# Designing a minibinder against a Vibrio ATPase

The target is an ATPase from Vibrio sp. B1REV9, possibly a single domain of it.

Target sequence: MIKPKWILVITLLSSSVNSAIECNHMSWHHNLTQFNQLESIYNIHVDSYNLLLKQHQQRKLISHHFSLSELNLFWQTPSNREILLGQIDAAVKFGDELIERSDHLQSLSIQSQRLARQWQHLSDTCEASGSAENATNSGHYYLHSKQLGNDYRQLASQVRKLAELYHSEASALLEAKNAPH

Starting binder sequence: MSKKKVYTEEESLARFEALLNGDDNVEPLDEEKFSFDGPPTITTTPTYTTITWPFGLAEIERNKTPEELEEKQ

This is the structural model for those sequences.
Amino acid sequence: MIKPKWILVITLLSSSVNSAIECNHMSWHHNLTQFNQLESIYNIHVDSYNLLLKQHQQRKLISHHFSLSELNLFWQTPSNREILLGQIDAAVKFGDELIERSDHLQSLSIQSQRLARQWQHLSDTCEASGSAENATNSGHYYLHSKQLGNDYRQLASQVRKLAELYHSEASALLEAKNAPH
Amino acid sequence: MSKKKVYTEEESLARFEALLNGDDNVEPLDEEKFSFDGPPTITTTPTYTTITWPFGLAEIERNKTPEELEEKQ
Repeated sequence: MIKPKWILVITLLSSSVNSAIECNHMSWHHNLTQFNQLESIYNIHVDSYNLLLKQHQQRKLISHHFSLSELNLFWQTPSNREILLGQIDAAVKFGDELIERSDHLQSLSIQSQRLARQWQHLSDTCEASGSAENATNSGHYYLHSKQLGNDYRQLASQVRKLAELYHSEASALLEAKNAPH
Repeated sequence: MSKKKVYTEEESLARFEALLNGDDNVEPLDEEKFSFDGPPTITTTPTYTTITWPFGLAEIERNKTPEELEEKQ
């Protein structure tokens, strides 16, 4: 629906009065292209996160199954010690990768917020030039872009919560190493 | 309080070996914290639905395309 209105309005105005009457057609196309790209990227990241969550549901975190004293017992056997060290390394690496993804998602939230301001500017310009329909349509994309920024922020938060589970795994395993002398 | 089992050293080592071998029967210490068996919490925005399990992680529904949104009319 959103794209069909603007696809159908490709009957564009003359370029000699374009900034006022067209509400700058190139600005509309530029904003719409950015929006479609950011929305597509968001959905790719959602699919990736949901897959990681499903994999996490099947994964067994050692610290979730054993007490501190049991974990300390495992540290005392050389083969178990190597397993615990490997788990710590893997958990830290995975947690760090998720933090980097969360930071990237936050940057995409910021890009979506900038795009919302670009749509708001276009809406104001179209209203001032008397192009009420284009002003209204730009206002809808302002709201959509603003919400997309919030969606990216929420996704980044979920990714960070998952990262914290793995960083907590590594910390719990390391804490058990330092128990008795 | 949840019922906590106390394991002997032999039992703890056997449970660890079972966990490493992928045995789904090794119980977590606090099943309420680490299970998806509790009721989910559902939060809906205009562009997605969030389902939250007791441990605070949520599945996120992707945003609908403009064409999918048109079907509501």

All structures and outcomes here come from computed predictions, not from measurements of binding.

## Helix 1 and the strands

How do the binder mutations F16V and F55I affect the starting design?

Result: The design is predicted to bind worse, with no reliable placement on the target. Binder Phe16 in helix 1 nestles among target Ile62, Phe66, Phe74 and Asn80, a space valine probably underfills. Binder loop residue Phe55 has no steady contact, though its mutation may also matter.

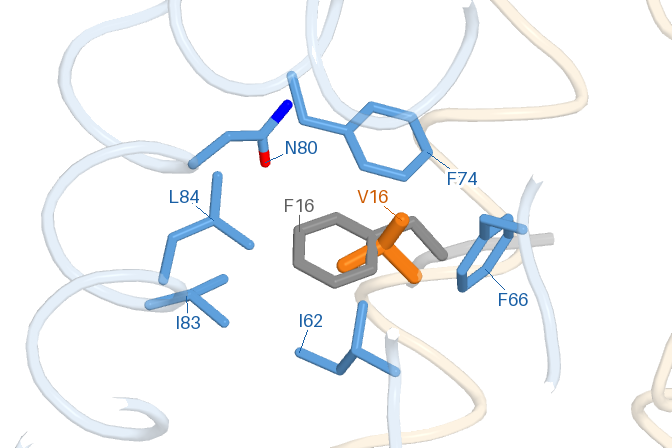
F16V beside target Ile62, Phe66 and Phe74, with the old side chain gray, the new one orange and target residues blue. Only one of the repeated predictions is pictured each time, with dashes for its possible hydrogen bonds; the text follows the consensus of the predictions, so the two can differ.

What happens when F16D is paired with Y48N?

Result: This design also comes out behind the start in the prediction, and its position is uncertain. Aspartate would put a charge in the largely hydrophobic patch. In strand 2, the binder also gives up Tyr48, which touches target Asp151 and hydrogen-bonds to Gln154, so neither mutation can be blamed alone.

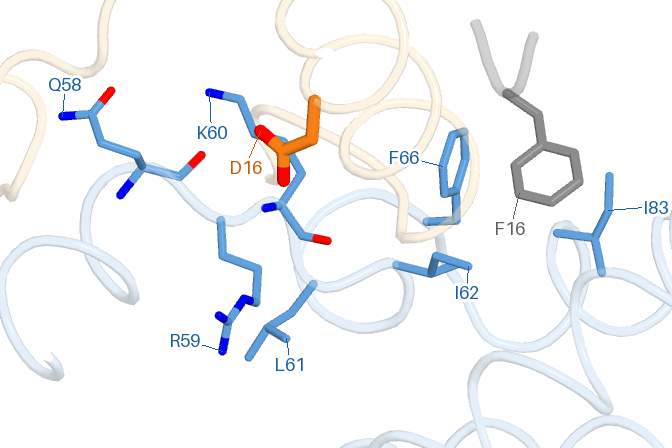
F16D, laid onto the earlier design's pose, near target Ile62, Phe66 and Ile83.

How do E27L and E59Y compare with the start?

Result: The pair is predicted to bind better and becomes the running best. Binder loop position 27 still only grazes target His65, and Tyr59 in strand 3 rests on target Asn50 as glutamate did. The gains lie elsewhere: binder Val26 and Gly56 add backbone hydrogen bonds to target His65 and Lys161, respectively, and binder Phe36 reaches target Leu53. The benefit may therefore be indirect.

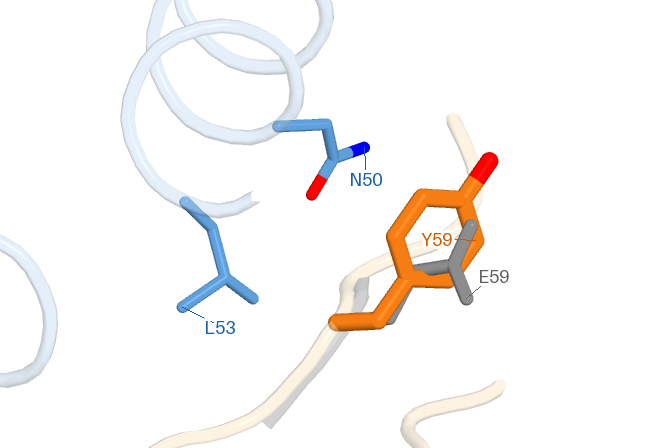
E59Y beside target Asn50 and Leu53.

What do Y7F and S12D do to the running best?

Result: They put the design far behind in the prediction, without a dependable bound arrangement. Binder Ser12 in helix 1 hydrogen-bonds to target Glu70 and lies against Phe74, whereas binder loop residue Tyr7 merely brushes that glutamate. Repulsion between the new aspartate and target Glu70 is a plausible cause.

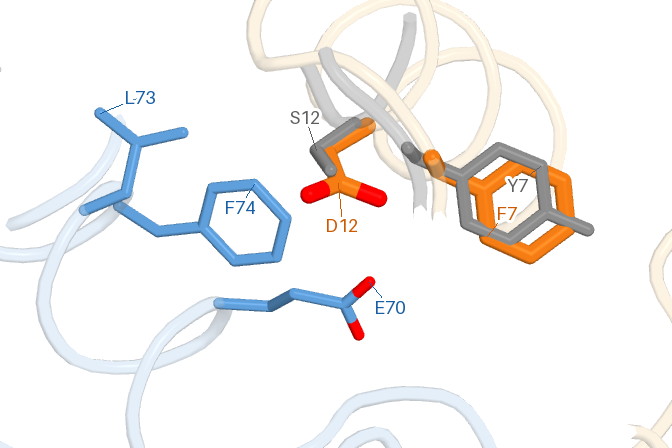
S12D and Y7F near target Glu70, Leu73 and Phe74.

How does a design with F36P and Y48R fare?

Result: It comes out about level in the prediction and is not kept. Where binder Tyr48 simply touched target Asp151, arginine forms a salt bridge and adds a hydrogen bond to target Gln154. However, proline loses the contacts that binder loop residue Phe36 made with target Leu53, His56 and Gln57. Gain and loss may cancel.

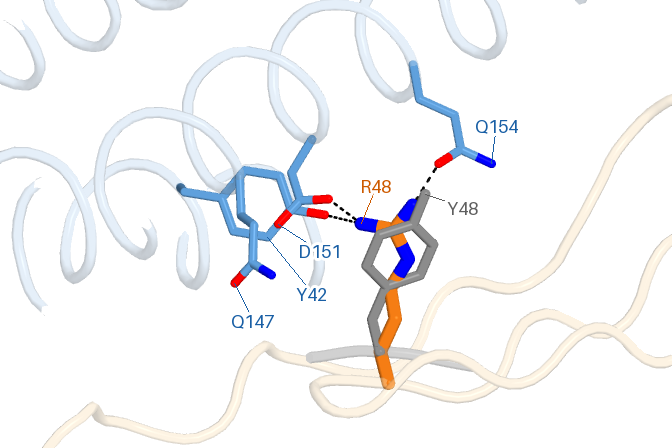
Y48R among target Tyr42, Gln147, Asp151 and Gln154.

## Helix 1 and the loops

What follows from combining R15M, F16N and G56L?

Result: Predicted binding is far worse than for the running best, and no convincing complex emerges. Methionine cannot keep the salt bridge from binder Arg15 to target Glu70, and asparagine lacks the hydrophobic ring of binder Phe16. Leucine might also crowd strand 3, where the binder's Gly56 backbone bonds to target Lys161.

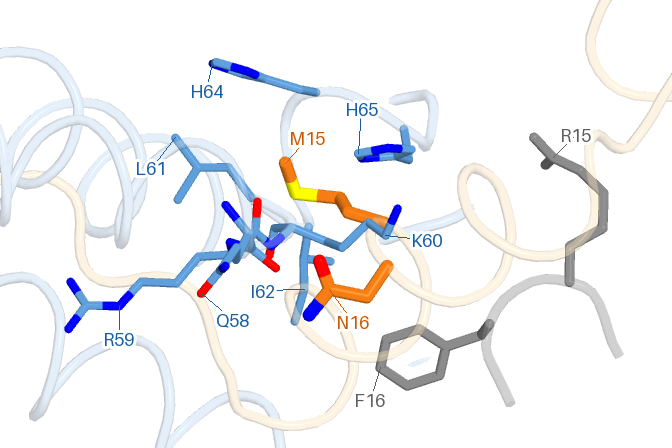
F16N and R15M, laid onto the earlier design's pose, near target Ile62, His64 and His65.

Where do F16Y, P28D and L29E leave the design?

Result: It falls far behind the running best in the prediction, with its placement unresolved. Binder loop residues Pro28 and Leu29 cover target His65, and the leucine also meets target Phe66. Two carboxylates probably suit this surface poorly, and a tyrosine hydroxyl at binder position 16 may be hard to bury.

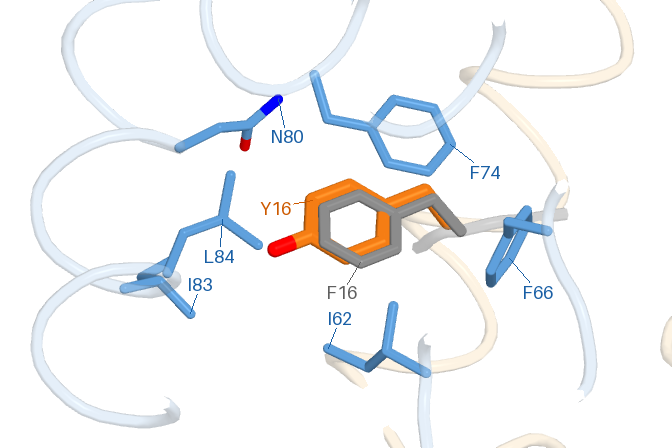
F16Y among target Ile62, Phe66, Phe74 and Asn80.

What is the effect of S12P, L29I and L57P?

Result: The design is predicted to bind far worse than the running best and cannot be positioned reliably. Proline lacks a backbone NH and could distort both helix 1 and strand 3. It removes binder Ser12's hydroxyl and replaces Leu57, which sits against target Leu53, Lys161, Leu162 and Leu165. The share due to L29I is unknown.

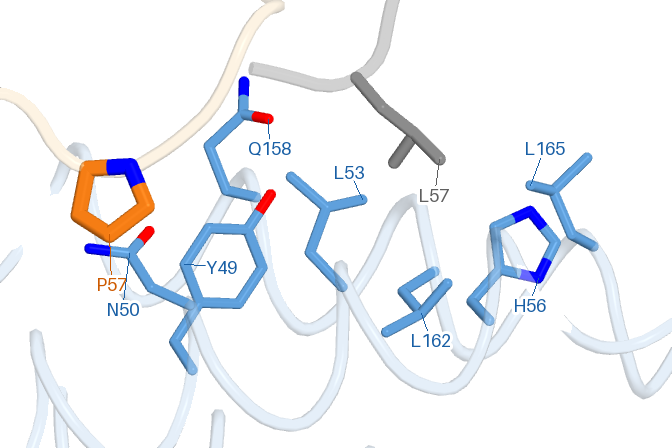
L57P, laid onto the earlier design's pose, near target Leu53, Leu162 and Leu165.

How do the loop mutations T47Q and K64H fare?

Result: Predicted binding is about the same, so the running best stays. Binder Thr47 only skims target Gln147 and Asp151, and binder Lys64 hardly reaches target Glu39. Neither replacement makes a lasting contact, so there is apparently little to lose.

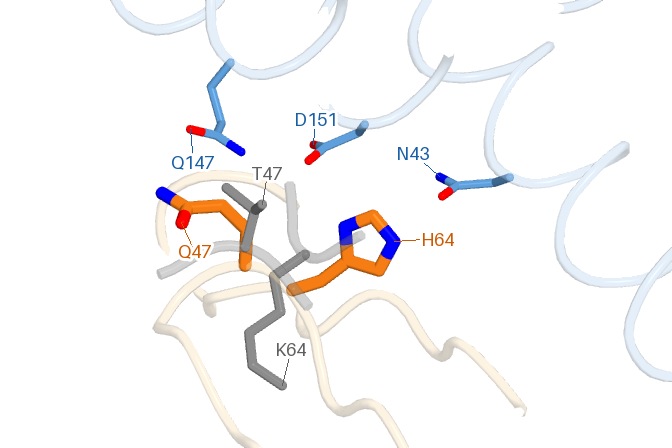
T47Q and K64H near target Asn43, Gln147 and Asp151.

What happens with L27E, P28L and F34Y?

Result: The design comes out ahead in the prediction and becomes the running best. Binder position 27 returns to glutamate, now making a backbone hydrogen bond to target His65. Binder Leu28 covers both target His64 and His65, where proline met only the latter. Binder Tyr34 keeps phenylalanine's contact with target His64, which binder Leu29 now also leans against. Together the mutations seem to fit the loop more closely around the histidines.

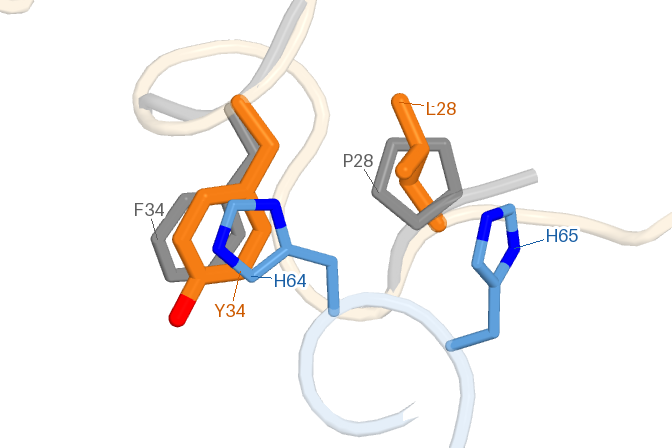
P28L and F34Y beside target His64 and His65.

## The strands and the histidine-facing loop

How does the running best respond to Y48N and F55N?

Result: The new design is predicted to bind far better, and both mutations are carried forward. Binder Tyr48 had only slight contact with target Asp151, whereas the compact Asn48 amide hydrogen-bonds to both target Tyr42 and Asp151. Binder Thr47 now bonds to that aspartate too, and binder Arg62 gains a salt bridge with target Glu39 and a hydrogen bond to Asn43.

The smaller side chain may let this polar region settle, although F55N could contribute without steady contact. Y48N appeared earlier in a losing design, where F16D may have masked its value.

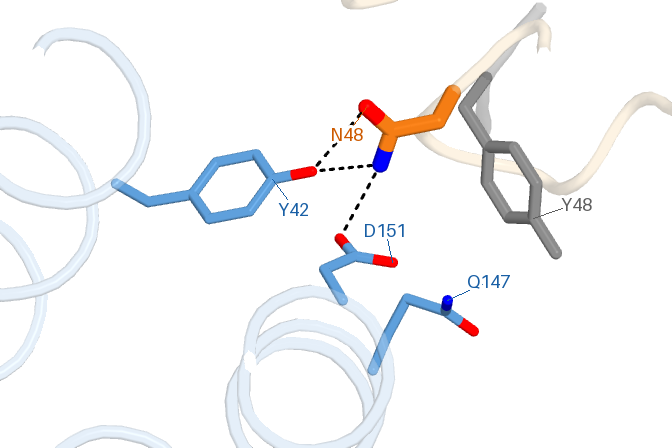
Y48N beside target Tyr42, Gln147 and Asp151.

What do L28N and L57D bring?

Result: The design lands far behind the running best in the prediction. Binder Asn28 scarcely reaches the histidines that leucine covered. Binder Asp57 still touches target Leu53 and gains a hydrogen bond to Gln57, but loses Leu165, while binder Phe36 loses its packing too. One polar bond probably cannot repay the lost hydrophobic contact.

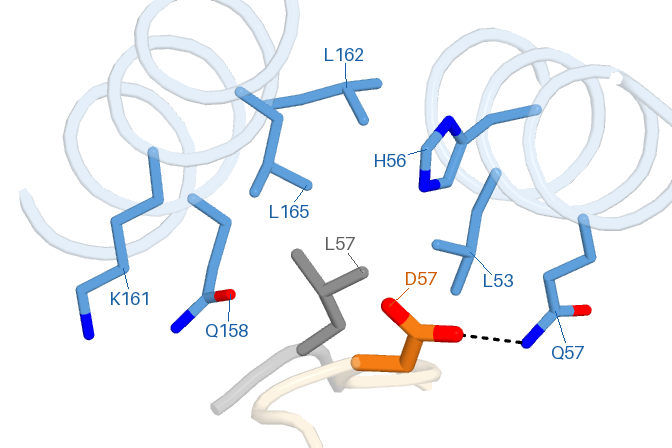
L57D near target Leu53, Gln57 and Leu165.

How do L29W, Y34H and L57Y compare with the running best?

Result: Binding is predicted to be far worse. Binder Trp29 keeps its backbone bond to target His64 but trades packing there for Ser67. Binder His34 and Tyr57 add hydrogen bonds to target His64 and His56, respectively, while binder Ala58 loses its backbone bond to target Gln158. Larger rings may shift the backbone, but the contacts do not clearly explain so large a drop.

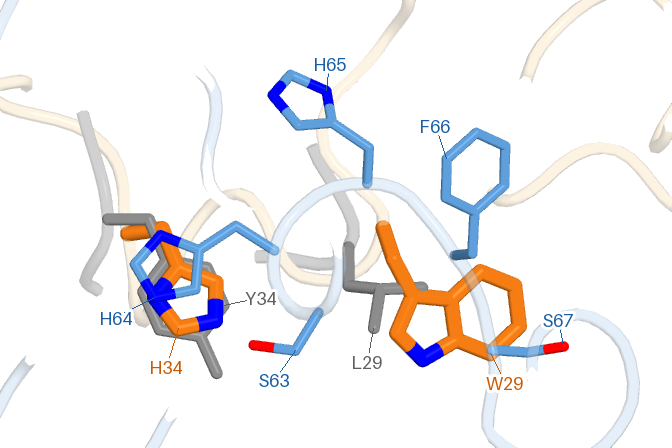
L29W and Y34H along target Ser63 to Ser67.

What comes of S12H, L29Y and I60F?

Result: This design comes out far behind the running best in the prediction. Binder His12 keeps serine's partners, and Tyr29 shifts its contacts as tryptophan did. In strand 3, binder Phe60 retains isoleucine's contacts and adds target Gln154, Leu155 and Gln158. Yet binder Arg15 loses its bonds to target His65 and Glu70, and binder Leu19 leaves target Phe66, suggesting that added bulk unseats helix 1.

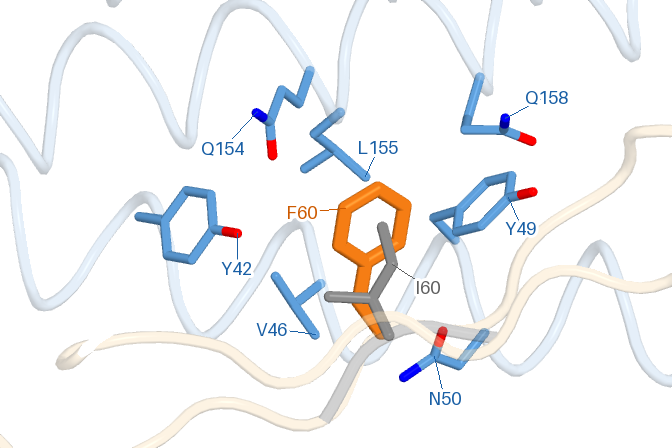
I60F among target Val46, Tyr49, Gln154, Leu155 and Gln158.

How does a design with R15I and N48D fare?

Result: It is predicted to bind far worse than the running best, with no trustworthy placement. Isoleucine cannot reproduce binder Arg15's salt bridge to target Glu70 or its hydrogen bond to the target His65 backbone. Binder Asp48 would face target Asp151 with a like charge and no side-chain donor. Either mutation could be responsible.

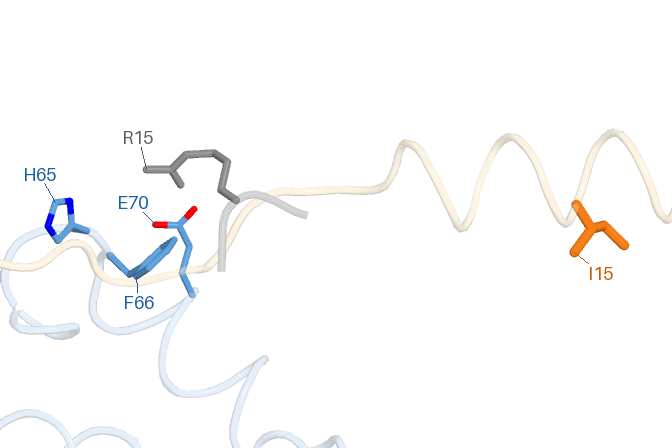
R15I, laid onto the earlier design's pose, near target His65, Phe66 and Glu70.

## The whole interface

The best design overall carries P28L, F34Y, Y48N, F55N and E59Y. It is predicted to bind far better than the start, with a confidently modelled interface.

Final binder sequence: MSKKKVYTEEESLARFEALLNGDDNVELLDEEKYSFDGPPTITTTPTNTTITWPNGLAYIERNKTPEELEEKQ

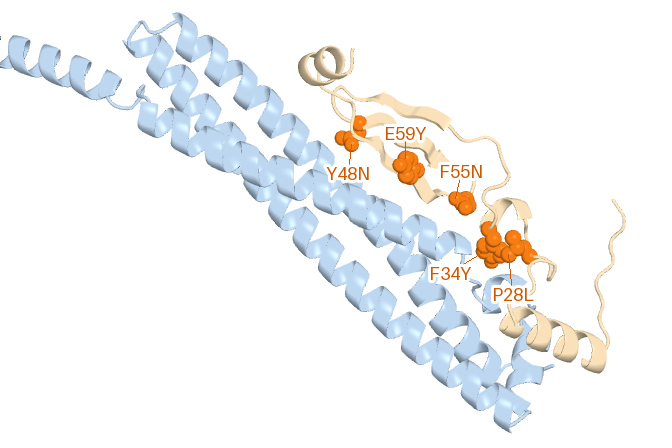
The final complex, with the target pale blue, the binder pale orange and side chains that differ from the start as orange spheres.

Because mutations always came in groups, preferences at single positions are inferences. In binder helix 1, the predictions favor Phe16 against target Ile62, Phe66 and Phe74, with a small polar Ser12 and a positive Arg15 facing target Glu70. In the binder loop, they favor Leu28, Leu29 and an aromatic residue at 34 around target His64 and His65, supported by backbone hydrogen bonds.

Along the binder strands, they favor medium-sized hydrophobic side chains: Leu57 against target Leu53 and Leu165, and binder Ile60 against target Val46 and Tyr49. A neutral amide at binder position 48 suits target Tyr42 and Asp151, while binder Arg62 pairs with target Glu39.

The predictions disfavor acidic residues facing target Glu70 or Asp151, polar replacements at hydrophobic contacts, proline at binder positions 12 and 57, and bulky rings at 12, 29, 57 and 60, even when those rings add contacts.